Shaping an antibody Fv against a bacterial DUF503 domain-containing protein

A proline sits in a short loop between a helix and a strand of the target, a bacterial DUF503 domain-containing protein, and several antibody side chains gather around its ring. All structures here are modelled, and every effect described is calculated from them rather than measured.

Target sequence: MFFTVVEFELGIPGSKTLKDKRKVVLSVITRLKSRYNIAIAEERKDERAERARFYFVTLNSSERELDSTLSKIEDYLSNLPNAVLLSYQRESMLIEEF

Starting Fv: VH: QVQLQQSGADLVRPGASVKLSCTASGFTLTTGTLHWVKQRPEQGLEWIGRILLFNGKAKYAPKFQDKATLTADTSSNTAYLQLSSLTSEDTAVYYCGRDGIIDSWGQGTTLTVSS VL: DIVMTQSQKLMSTSVGDRVSITCKASQIIDDELAWYQQKPGQSPKPLIYLASTRHTGVPDRFTGSGSGTDFTLTINNVQSDDLADYFCLQYFDNPLTFGAGTKLELK

A model of the two together, with the target as the first chain:
């Protein structure tokens, strides 16, 4: 069983309030959860309105399918109309390596 | 003011390679997505691929996988599109464009492939 | 690849008219569709994203509608400055794909 933790960060041009940021954050979380089998959360300690950091986890018995999912998520994030992908860090491991 | 300045028009022979440039001013090419788009007369727009600026990783449309190479040089604030084994089908205007759905476009570079 | 079809290649109109330009996707793309305007000798300019959200600085006489596979760009009270080519882009899946465009001209 392979699993991955991903940390990614979005810049949100034109975001001036936490309300502006929240709209983008909720949209990203909702769309990713609807398309992919992931658990995702925003890092709430960062109060900057123009940036949002996220963590998600996913697992798959197929390394190929895991890599495909992570690549599709990266593509989705790179094509966002109202945000800029600033970073995308991943680490995958076999579950028996715990 | 954010601007993308592309290299000038080029005339090349079939079989050669060419490297088109896209230089940013008013911002630094360190994050975000840079796209390249081909436009032929009467045939419309085709997405060539994109490069992620934070890690330099590129992806291509299948028809350009063996034709195009995307790179970026942050020290010169310039991105490049290299086209290989040129044919008359490569005669086009080439655009670079920035951010997710291509919000800012360069002015375009006209490439003519002719014997 | 997702094919984007703009069935109207050329549309003739008059200043003050209302025009609708259509775009159809070969599969469901939700609302991940953008519209661009291009005038002769110029780079494309963004108009609409997320099917219906106007880009900053775009006049409100430009409206986008639709979801799933069928999308429409409507231009109300057409101005002479609106005479251009219009095309859609899907960004639901890579490769990004464009419609072939619709040219708007004065009759």
């Amino acid at each position: 069983m392979f699993f991955t933790v991903v940390e990614f960060e979005l810049g949100i041009p034109g975001s001036k309030t936490l309300k502006d940021k929240r709209k983008v954050v909720l949209s990203v979380i909702t769309r990713l959860k609807s398309r992919y089998n992931i658990a995702i959360a925003e890092e709430r300690k960062d109060e900057r309105a123009e940036r949002a950091r996220f963590y998600f986890v996913t697992l798959n018995s197929s390394e190929r399918e895991l890599d495909s999912t992570l690549s599709k998520i990266e593509d989705y994030l790179s094509n966002l109309p109202n945000a800029v992908l600033l970073s995308y860090q991943r680490e995958s491991m076999l579950i028996e390596e715990f | 003011q954010v601007q993308l300045q592309q290299s000038g028009a080029d005339l090349v022979r079939p079989g050669a390679s060419v490297k088109l440039s896209c230089t940013a001013s008013g911002f630094t090419l360190t994050t975000g997505t840079l796209h390249w788009v081909k436009q032929r007369p009467e045939q419309g727009l085709e997405w060539i691929g994109r490069i992620l600026l934070f890690n330099g990783k590129a992806k291509y449309a299948p028809k350009f996988q063996d034709k195009a190479t995307l790179t970026a040089d942050t020290s010169s604030n310039t991105a490049y599109l290299q086209l290989s084994s040129l044919t008359s089908e490569d005669t086009a205007v080439y655009y670079c464009g920035r951010d997710g759905i291509i919000d800012s476009w360069g002015q375009g570079t006209t490439l003519t492939v002719s014997s | 690849d997702i094919v984007m079809t703009q069935s109207q290649k050329l549309m003739s109109t008059s200043v003050g008219d209302r025009v609708s330009i259509t775009c159809k996707a070969s599969q469901i793309i939700d609302d991940e569709l953008a519209w661009y305007q291009q005038k002769p000798g110029q780079s494309p300019k963004p108009l609409i994203y997320l099917a219906s959200t106007r880009h900053t600085g775009v006049p409100d006489r430009f409206t986008g509608s639709g979801s799933g596979t069928d999308f429409t760009l409507t231009i109300n009270n057409v101005q002479s400055d609106d005479l251009a080519d219009y095309f859609c882009l899907q960004y639901f899946d890579n490769p990004l794909t464009f419609g072939a465009g619709t040219k708007l001209e004065l009759k």

Binder residues carry the prefix VH or VL and are numbered sequentially along each chain; residues without a prefix belong to the target. The proline is P81. The helix before it presents S71, E74, D75, S78 and N79, the strand after it runs from V84 to Y88, and another helix supplies R31 and R35.

The first mutant combines VH F54->I and VH G100->Y. The phenylalanine, in CDR-H2, lies along L85 to Y88, while the CDR-H3 glycine grazes S78, N79 and L80. Introducing the pair sharply lowers predicted affinity. No reliable bound structure emerges, so crowding by the tyrosine and loss of the phenylalanine ring remain guesses.

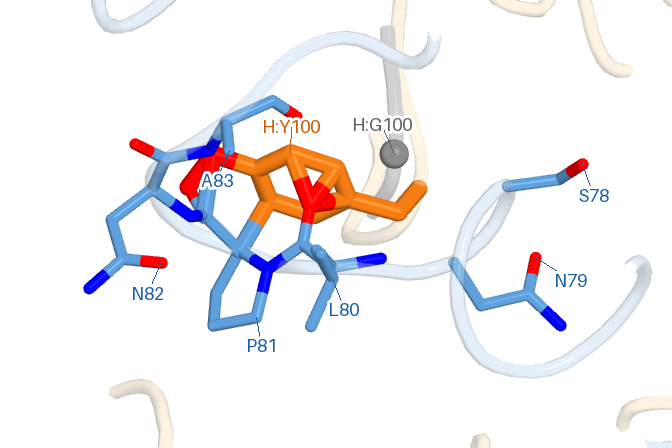
VH G100->Y beside S78 to A83, with the old side chain gray, the new one orange and target residues blue. In every panel, a dashed line is a polar contact in that particular model; the description keeps to bonds found in a majority of the models.

Next, VH F54->I is paired with VH G32->P in CDR-H1, where the glycine makes a backbone-to-backbone hydrogen bond with L85. In predicted binding, this mutant is far inferior to the starting design. Isoleucine reaches only L86, proline merely brushes V84, and VH T31 and VH T33 lose their contacts. Proline lacks an amide hydrogen and restricts the backbone, which may prevent pairing with the strand.

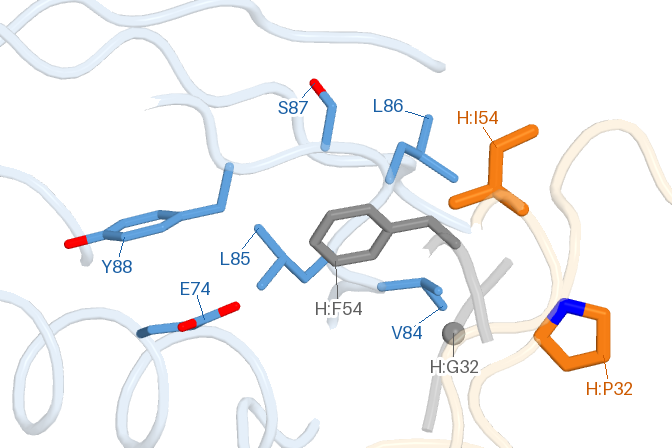
VH F54->I and VH G32->P with E74 and V84 to Y88.

VH L52->E and VL Y91->P replace residues that rest against E74 and P81, respectively. The calculation counts this as a loss for binding. The glutamate hydrogen-bonds to S78 but sits near the like charge of E74, the proline only skims N79, and VH T33 loses its bond to S78. Both repulsion and the missing ring probably contribute.

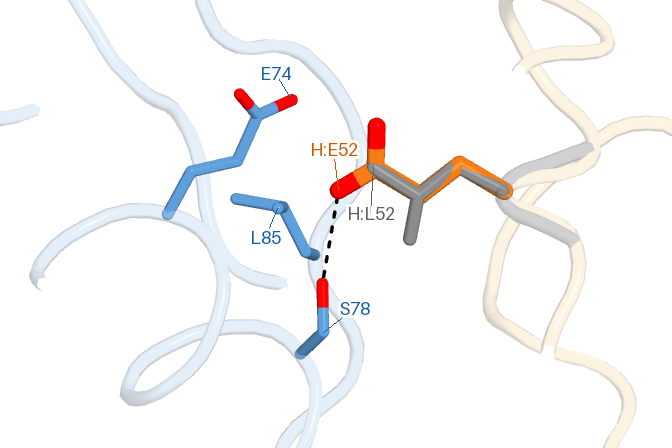
VH L52->E with E74, S78 and L85.

VH F54->R changes the ring lying on the strand, and VL D31->T changes an aspartate salt-bridged to R31. Incorporating them is expected to reduce affinity greatly. Arginine pairs with E74, and VL D30 takes over R31 from the disengaged threonine, but the strand packing and the VH G32 bond to L85 vanish. New salt bridges apparently cannot replace that hold.

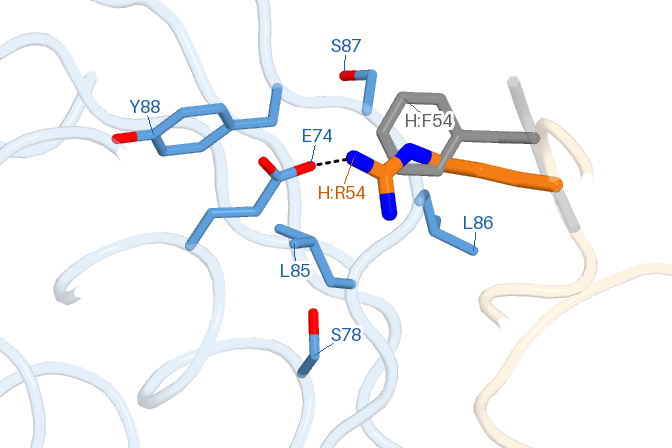
VH F54->R with E74, S78 and L85 to Y88.

VH I101->V and VL L50->Y alter two side chains that both touch P81. Introducing them raises predicted affinity, and this becomes the best design so far. Valine keeps its contact, while tyrosine spans P81 and R31. VL F92 gains a backbone hydrogen bond to R35, although VL D30 loses its salt bridge there. Aromatic faces suit both proline and arginine, making tyrosine the likelier contributor, though it is not tested alone.

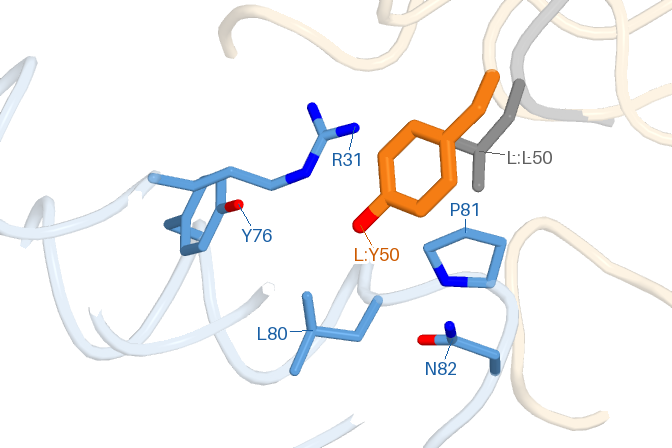
VL L50->Y with R31, Y76 and L80 to N82.

On this new background, VH G100->S adds a small side chain near S78 to L80, and VL E32->K replaces a CDR-L1 glutamate salt-bridged to R35. For binding, the mutant is predicted to fall far below the best design so far. The model finds no dependable placement. Lysine facing arginine should be repulsive, and even serine may crowd the loop, but the effects cannot be separated.

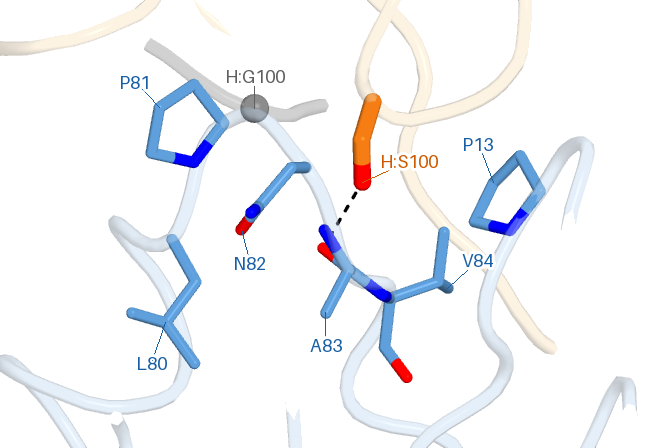
VH G100->S with P13 and L80 to V84.

VH D99->E lengthens a residue resting on V84, and VL E32->R again changes the partner of R35. The predicted result is a large loss for binding. The arginine finds Y76 and the backbone of N79, but the salt bridge is gone. VH E99 makes only glancing contacts, and VH G32 lets go of L85. Charge reversal beside R35 is a plausible cause shared with the previous mutant.

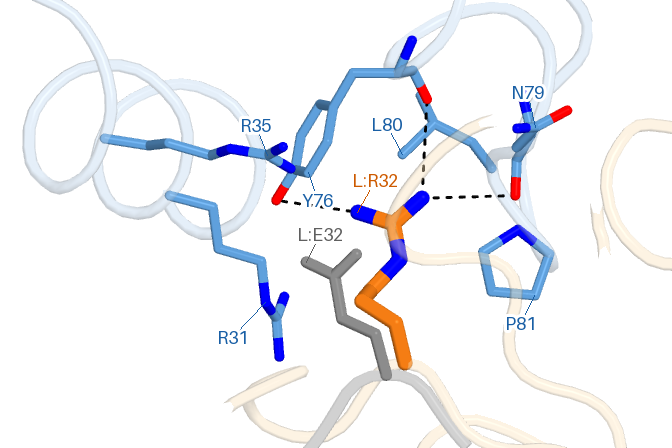
VL E32->R with R31, R35, Y76 and N79 to P81.

VH K59->R replaces a lysine bonded to S71 and D75, while VL F92->Y modifies a ring lying against R35. Incorporating both is expected to leave affinity about the same, and neither is kept. Arginine gives up S71 but retains the D75 salt bridge, and tyrosine repeats the phenylalanine's contacts. The charge and the ring seem to be what count.

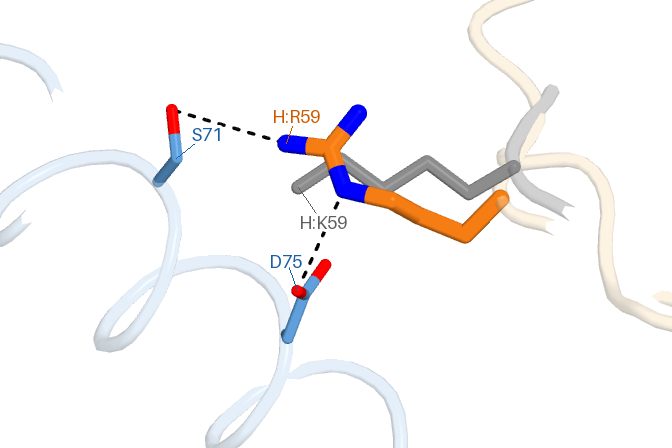
VH K59->R with S71 and D75.

VH L52->A shortens the side chain against E74, and VH F54->W enlarges the ring on the strand. Introducing these mutations lowers computed affinity. Alanine has no lasting contact, tryptophan covers L85 to S87 but misses Y88, and VH T33 loses its bond to S78. A larger ring apparently fails to make up for a smaller neighbor.

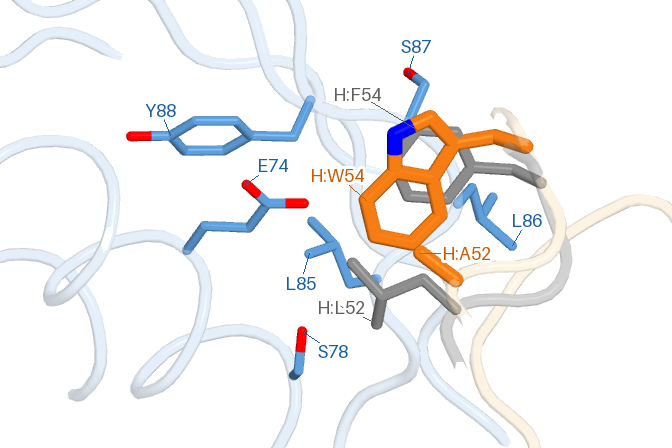
VH F54->W and VH L52->A with E74, S78 and L85 to Y88.

VH G32->S changes the glycine paired with L85, and VL Y50->I changes the tyrosine spanning R31 and P81. In modelled binding, this mutant is far inferior to the best design so far. Serine loses the backbone bond, isoleucine holds only P81, and VL F92 loses its hydrogen bond, despite salt bridges gained by VL D30 and VL D93. Since serine and proline both accompany loss of the L85 bond, the pairing may require glycine.

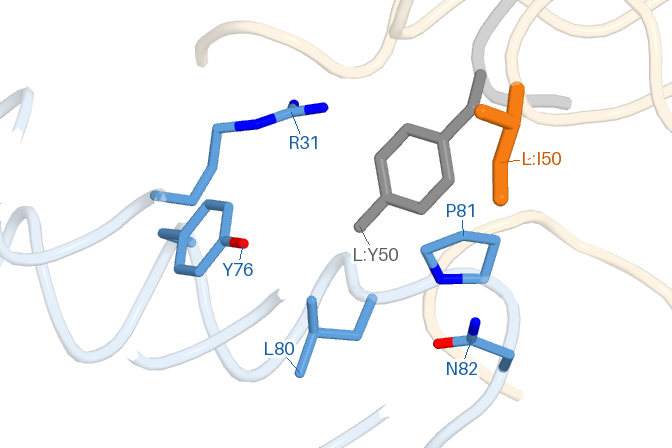
VL Y50->I with R31, Y76 and L80 to N82.

VH R50->T, made alone, replaces a CDR-H2 arginine salt-bridged to D75. By prediction, it is a loss for binding. Threonine makes no stable contact, and VH K59 gains a bridge to E74 while releasing S71. This acidic helix face seems to favor a second long, positive side chain.

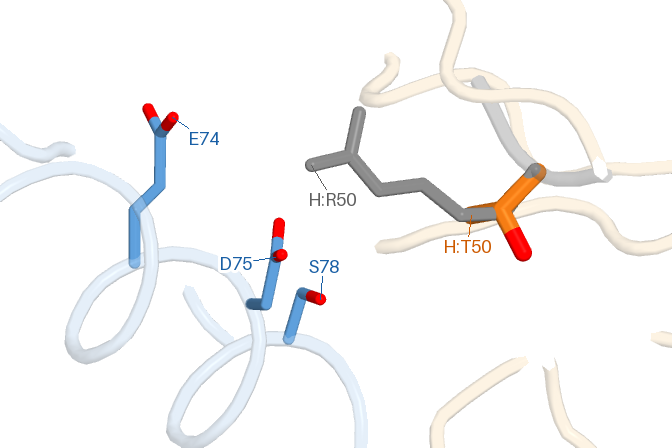
VH R50->T with E74, D75 and S78.

VH F54->Y adds a hydroxyl to the ring on the strand, and VL H55->N changes a residue with no regular target contact. Incorporating them is predicted to boost affinity, and both pass into the best design so far. Tyrosine packs along L86 to Y88 and hydrogen-bonds to E74 and the Y88 backbone, while asparagine stays out of contact. The gain probably comes from adding polar bonds while preserving the ring, although an indirect effect of asparagine is possible.

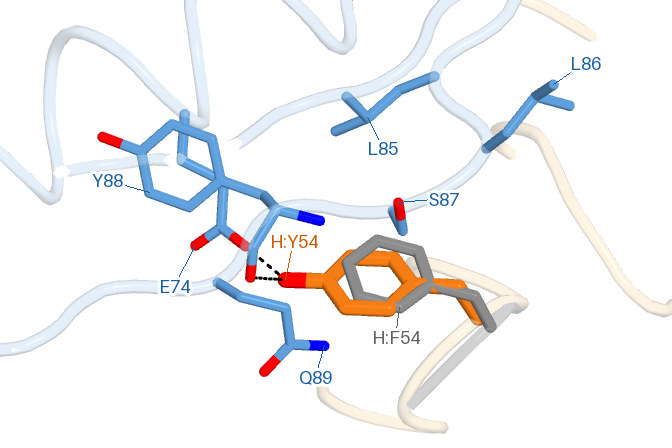
VH F54->Y with E74 and L85 to Q89.

VL Y49->N changes a framework tyrosine that touches P81 and N82. Introducing it keeps predicted affinity roughly level, and it is not adopted. Asparagine still meets P81, so the contact with N82 appears dispensable.

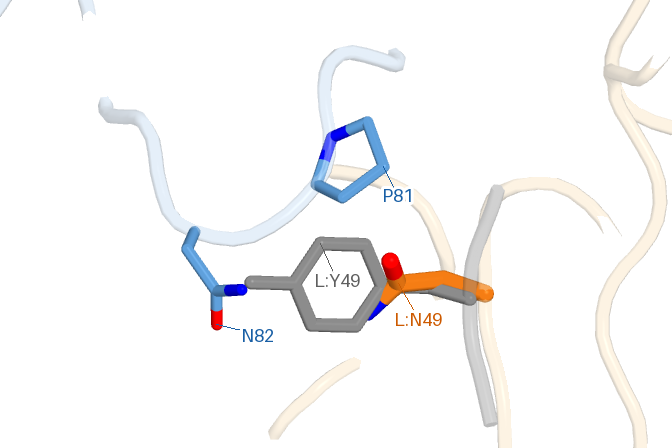
VL Y49->N with P81 and N82.

VH V101->P alters the CDR-H3 residue against P81. In computed binding, this single mutation surpasses the best design so far and is carried forward. Proline keeps the P81 contact, and VL Y49 gains a hydrogen bond to N82. So small a change in contacts explains little; proline may instead stiffen the loop in a suitable shape.

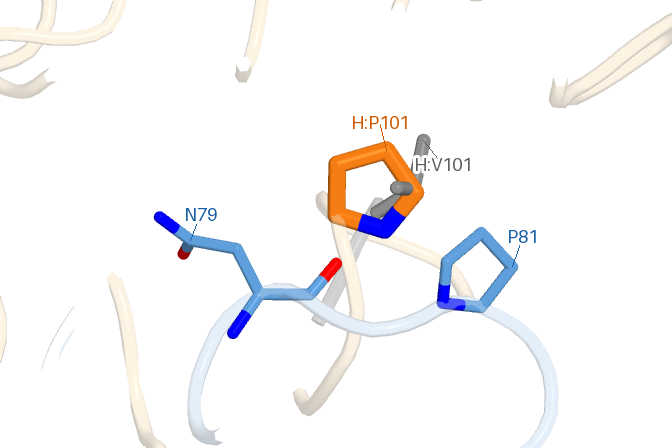
VH V101->P with N79 and P81.

VL Y50->V replaces the ring over R31 and P81, and VL D93->Q changes a residue at the fringe of R35. The model reads this as a loss for binding. Valine scarcely reaches P81 and glutamine has no steady partner. VL D30 regains R35, but VH P101 slips off P81, and VL E32 and VL F92 lose hydrogen bonds. As with leucine and isoleucine, an aliphatic residue at VL 50 seems to cover too little.

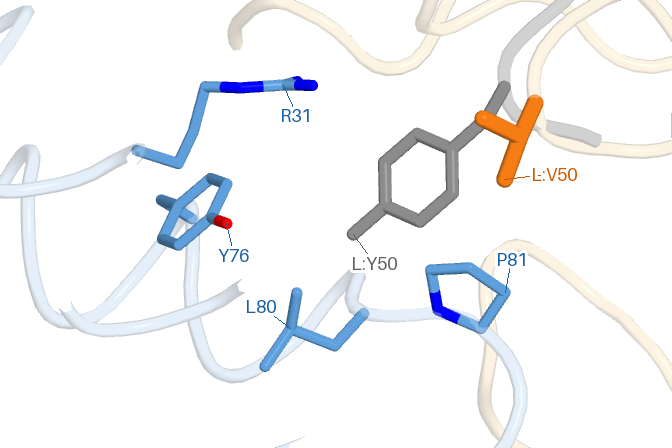
VL Y50->V with R31, Y76, L80 and P81.

VH T31->S trims a residue resting on L86, while VL N94->D changes one that lies against D75 and hydrogen-bonds to N79. Incorporating the pair is expected to reduce affinity. Serine keeps L86 and aspartate keeps N79, but the new negative charge sits close to D75. That repulsion is the likelier cause, though VH K59 and VL Y49 also lose contacts.

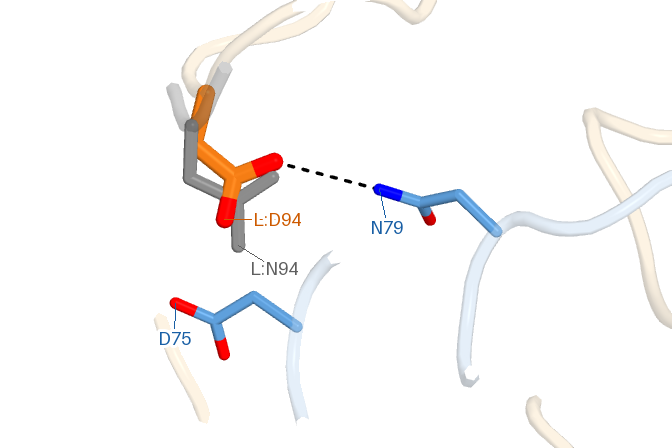
VL N94->D with D75 and N79.

VH T31->M lengthens the residue on L86, and VL Y49->N replaces the tyrosine now touching P81 and bonded to N82. Introducing them leaves predicted affinity about unchanged, and neither is retained. Methionine still meets L86 and asparagine P81. Both positions look tolerant, and the N82 bond seems to add little.

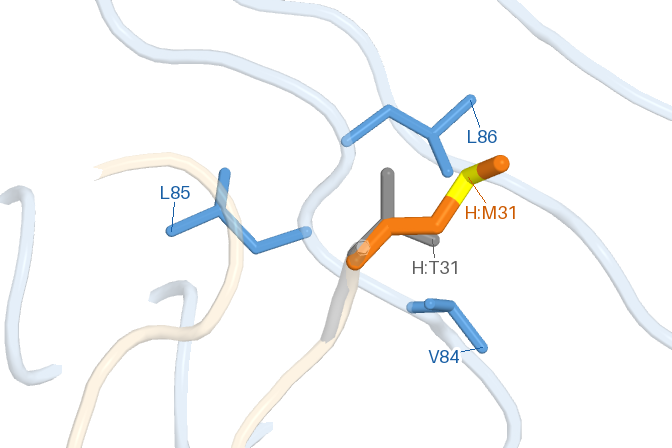
VH T31->M with V84, L85 and L86.

VH Y54->T replaces the tyrosine bonded to E74 and Y88, and VH G100->K replaces the glycine skirting S78 to A83. In predicted binding, the mutant is far inferior to the best design so far. No trustworthy complex is obtained. That is true of every substitution at VH G100, suggesting little room there, although each comes with another potentially damaging mutation.

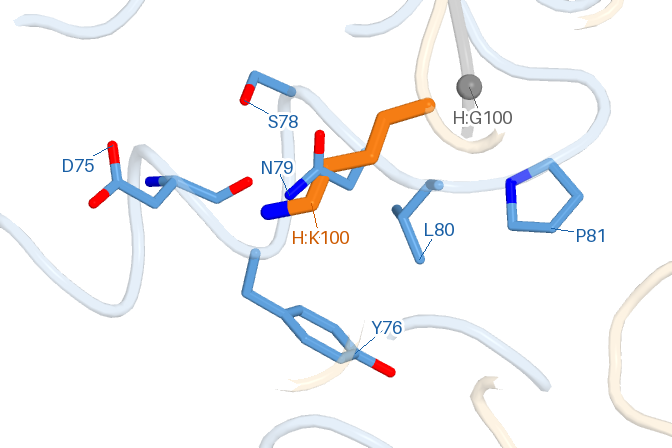
VH G100->K laid onto the earlier design's pose, with D75, Y76 and S78 to P81.

The best design overall carries VH F54->Y, VH I101->P (by way of valine), VL L50->Y and VL H55->N. Its interface is modelled with confidence, and it is predicted to bind far better than the starting Fv.

Final Fv: VH: QVQLQQSGADLVRPGASVKLSCTASGFTLTTGTLHWVKQRPEQGLEWIGRILLYNGKAKYAPKFQDKATLTADTSSNTAYLQLSSLTSEDTAVYYCGRDGPIDSWGQGTTLTVSS VL: DIVMTQSQKLMSTSVGDRVSITCKASQIIDDELAWYQQKPGQSPKPLIYYASTRNTGVPDRFTGSGSGTDFTLTINNVQSDDLADYFCLQYFDNPLTFGAGTKLELK

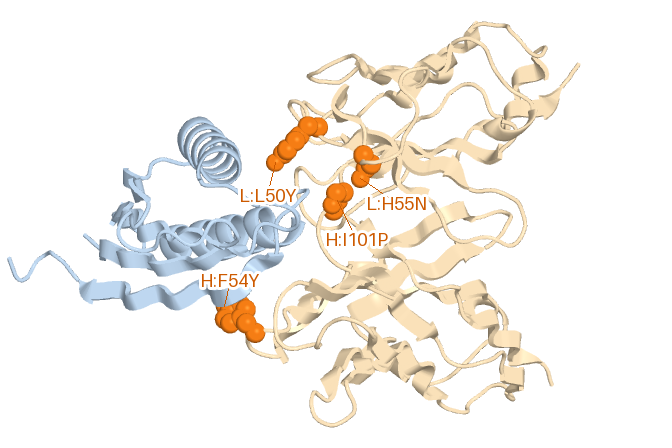
The final complex, with the target pale blue, the binder pale orange and side chains that differ from the start as orange spheres.

For this target, the predictions favor rings around P81: proline at VH 101, tyrosine at VL 50, where it also reaches R31, and the original VL Y91. Along the strand they favor tyrosine at VH 54, which packs and hydrogen-bonds at once, with leucine beside it at VH 52 and glycine at VH 32 for backbone pairing with L85. Charges are best kept complementary, with VH R50 and a basic residue at VH 59 facing D75, and acids at VL 31 and VL 32 facing R31 and R35.

The predictions disfavor acids near E74 or D75, positive charge at VL 32, loss of the ring at VH 54 or VL 50, and side chains at VH 32 or VH 100, although most of this evidence comes from paired mutations. VH 31 and VL 49 appear to leave room for variation, and VL 92 accepts either phenylalanine or tyrosine against R35.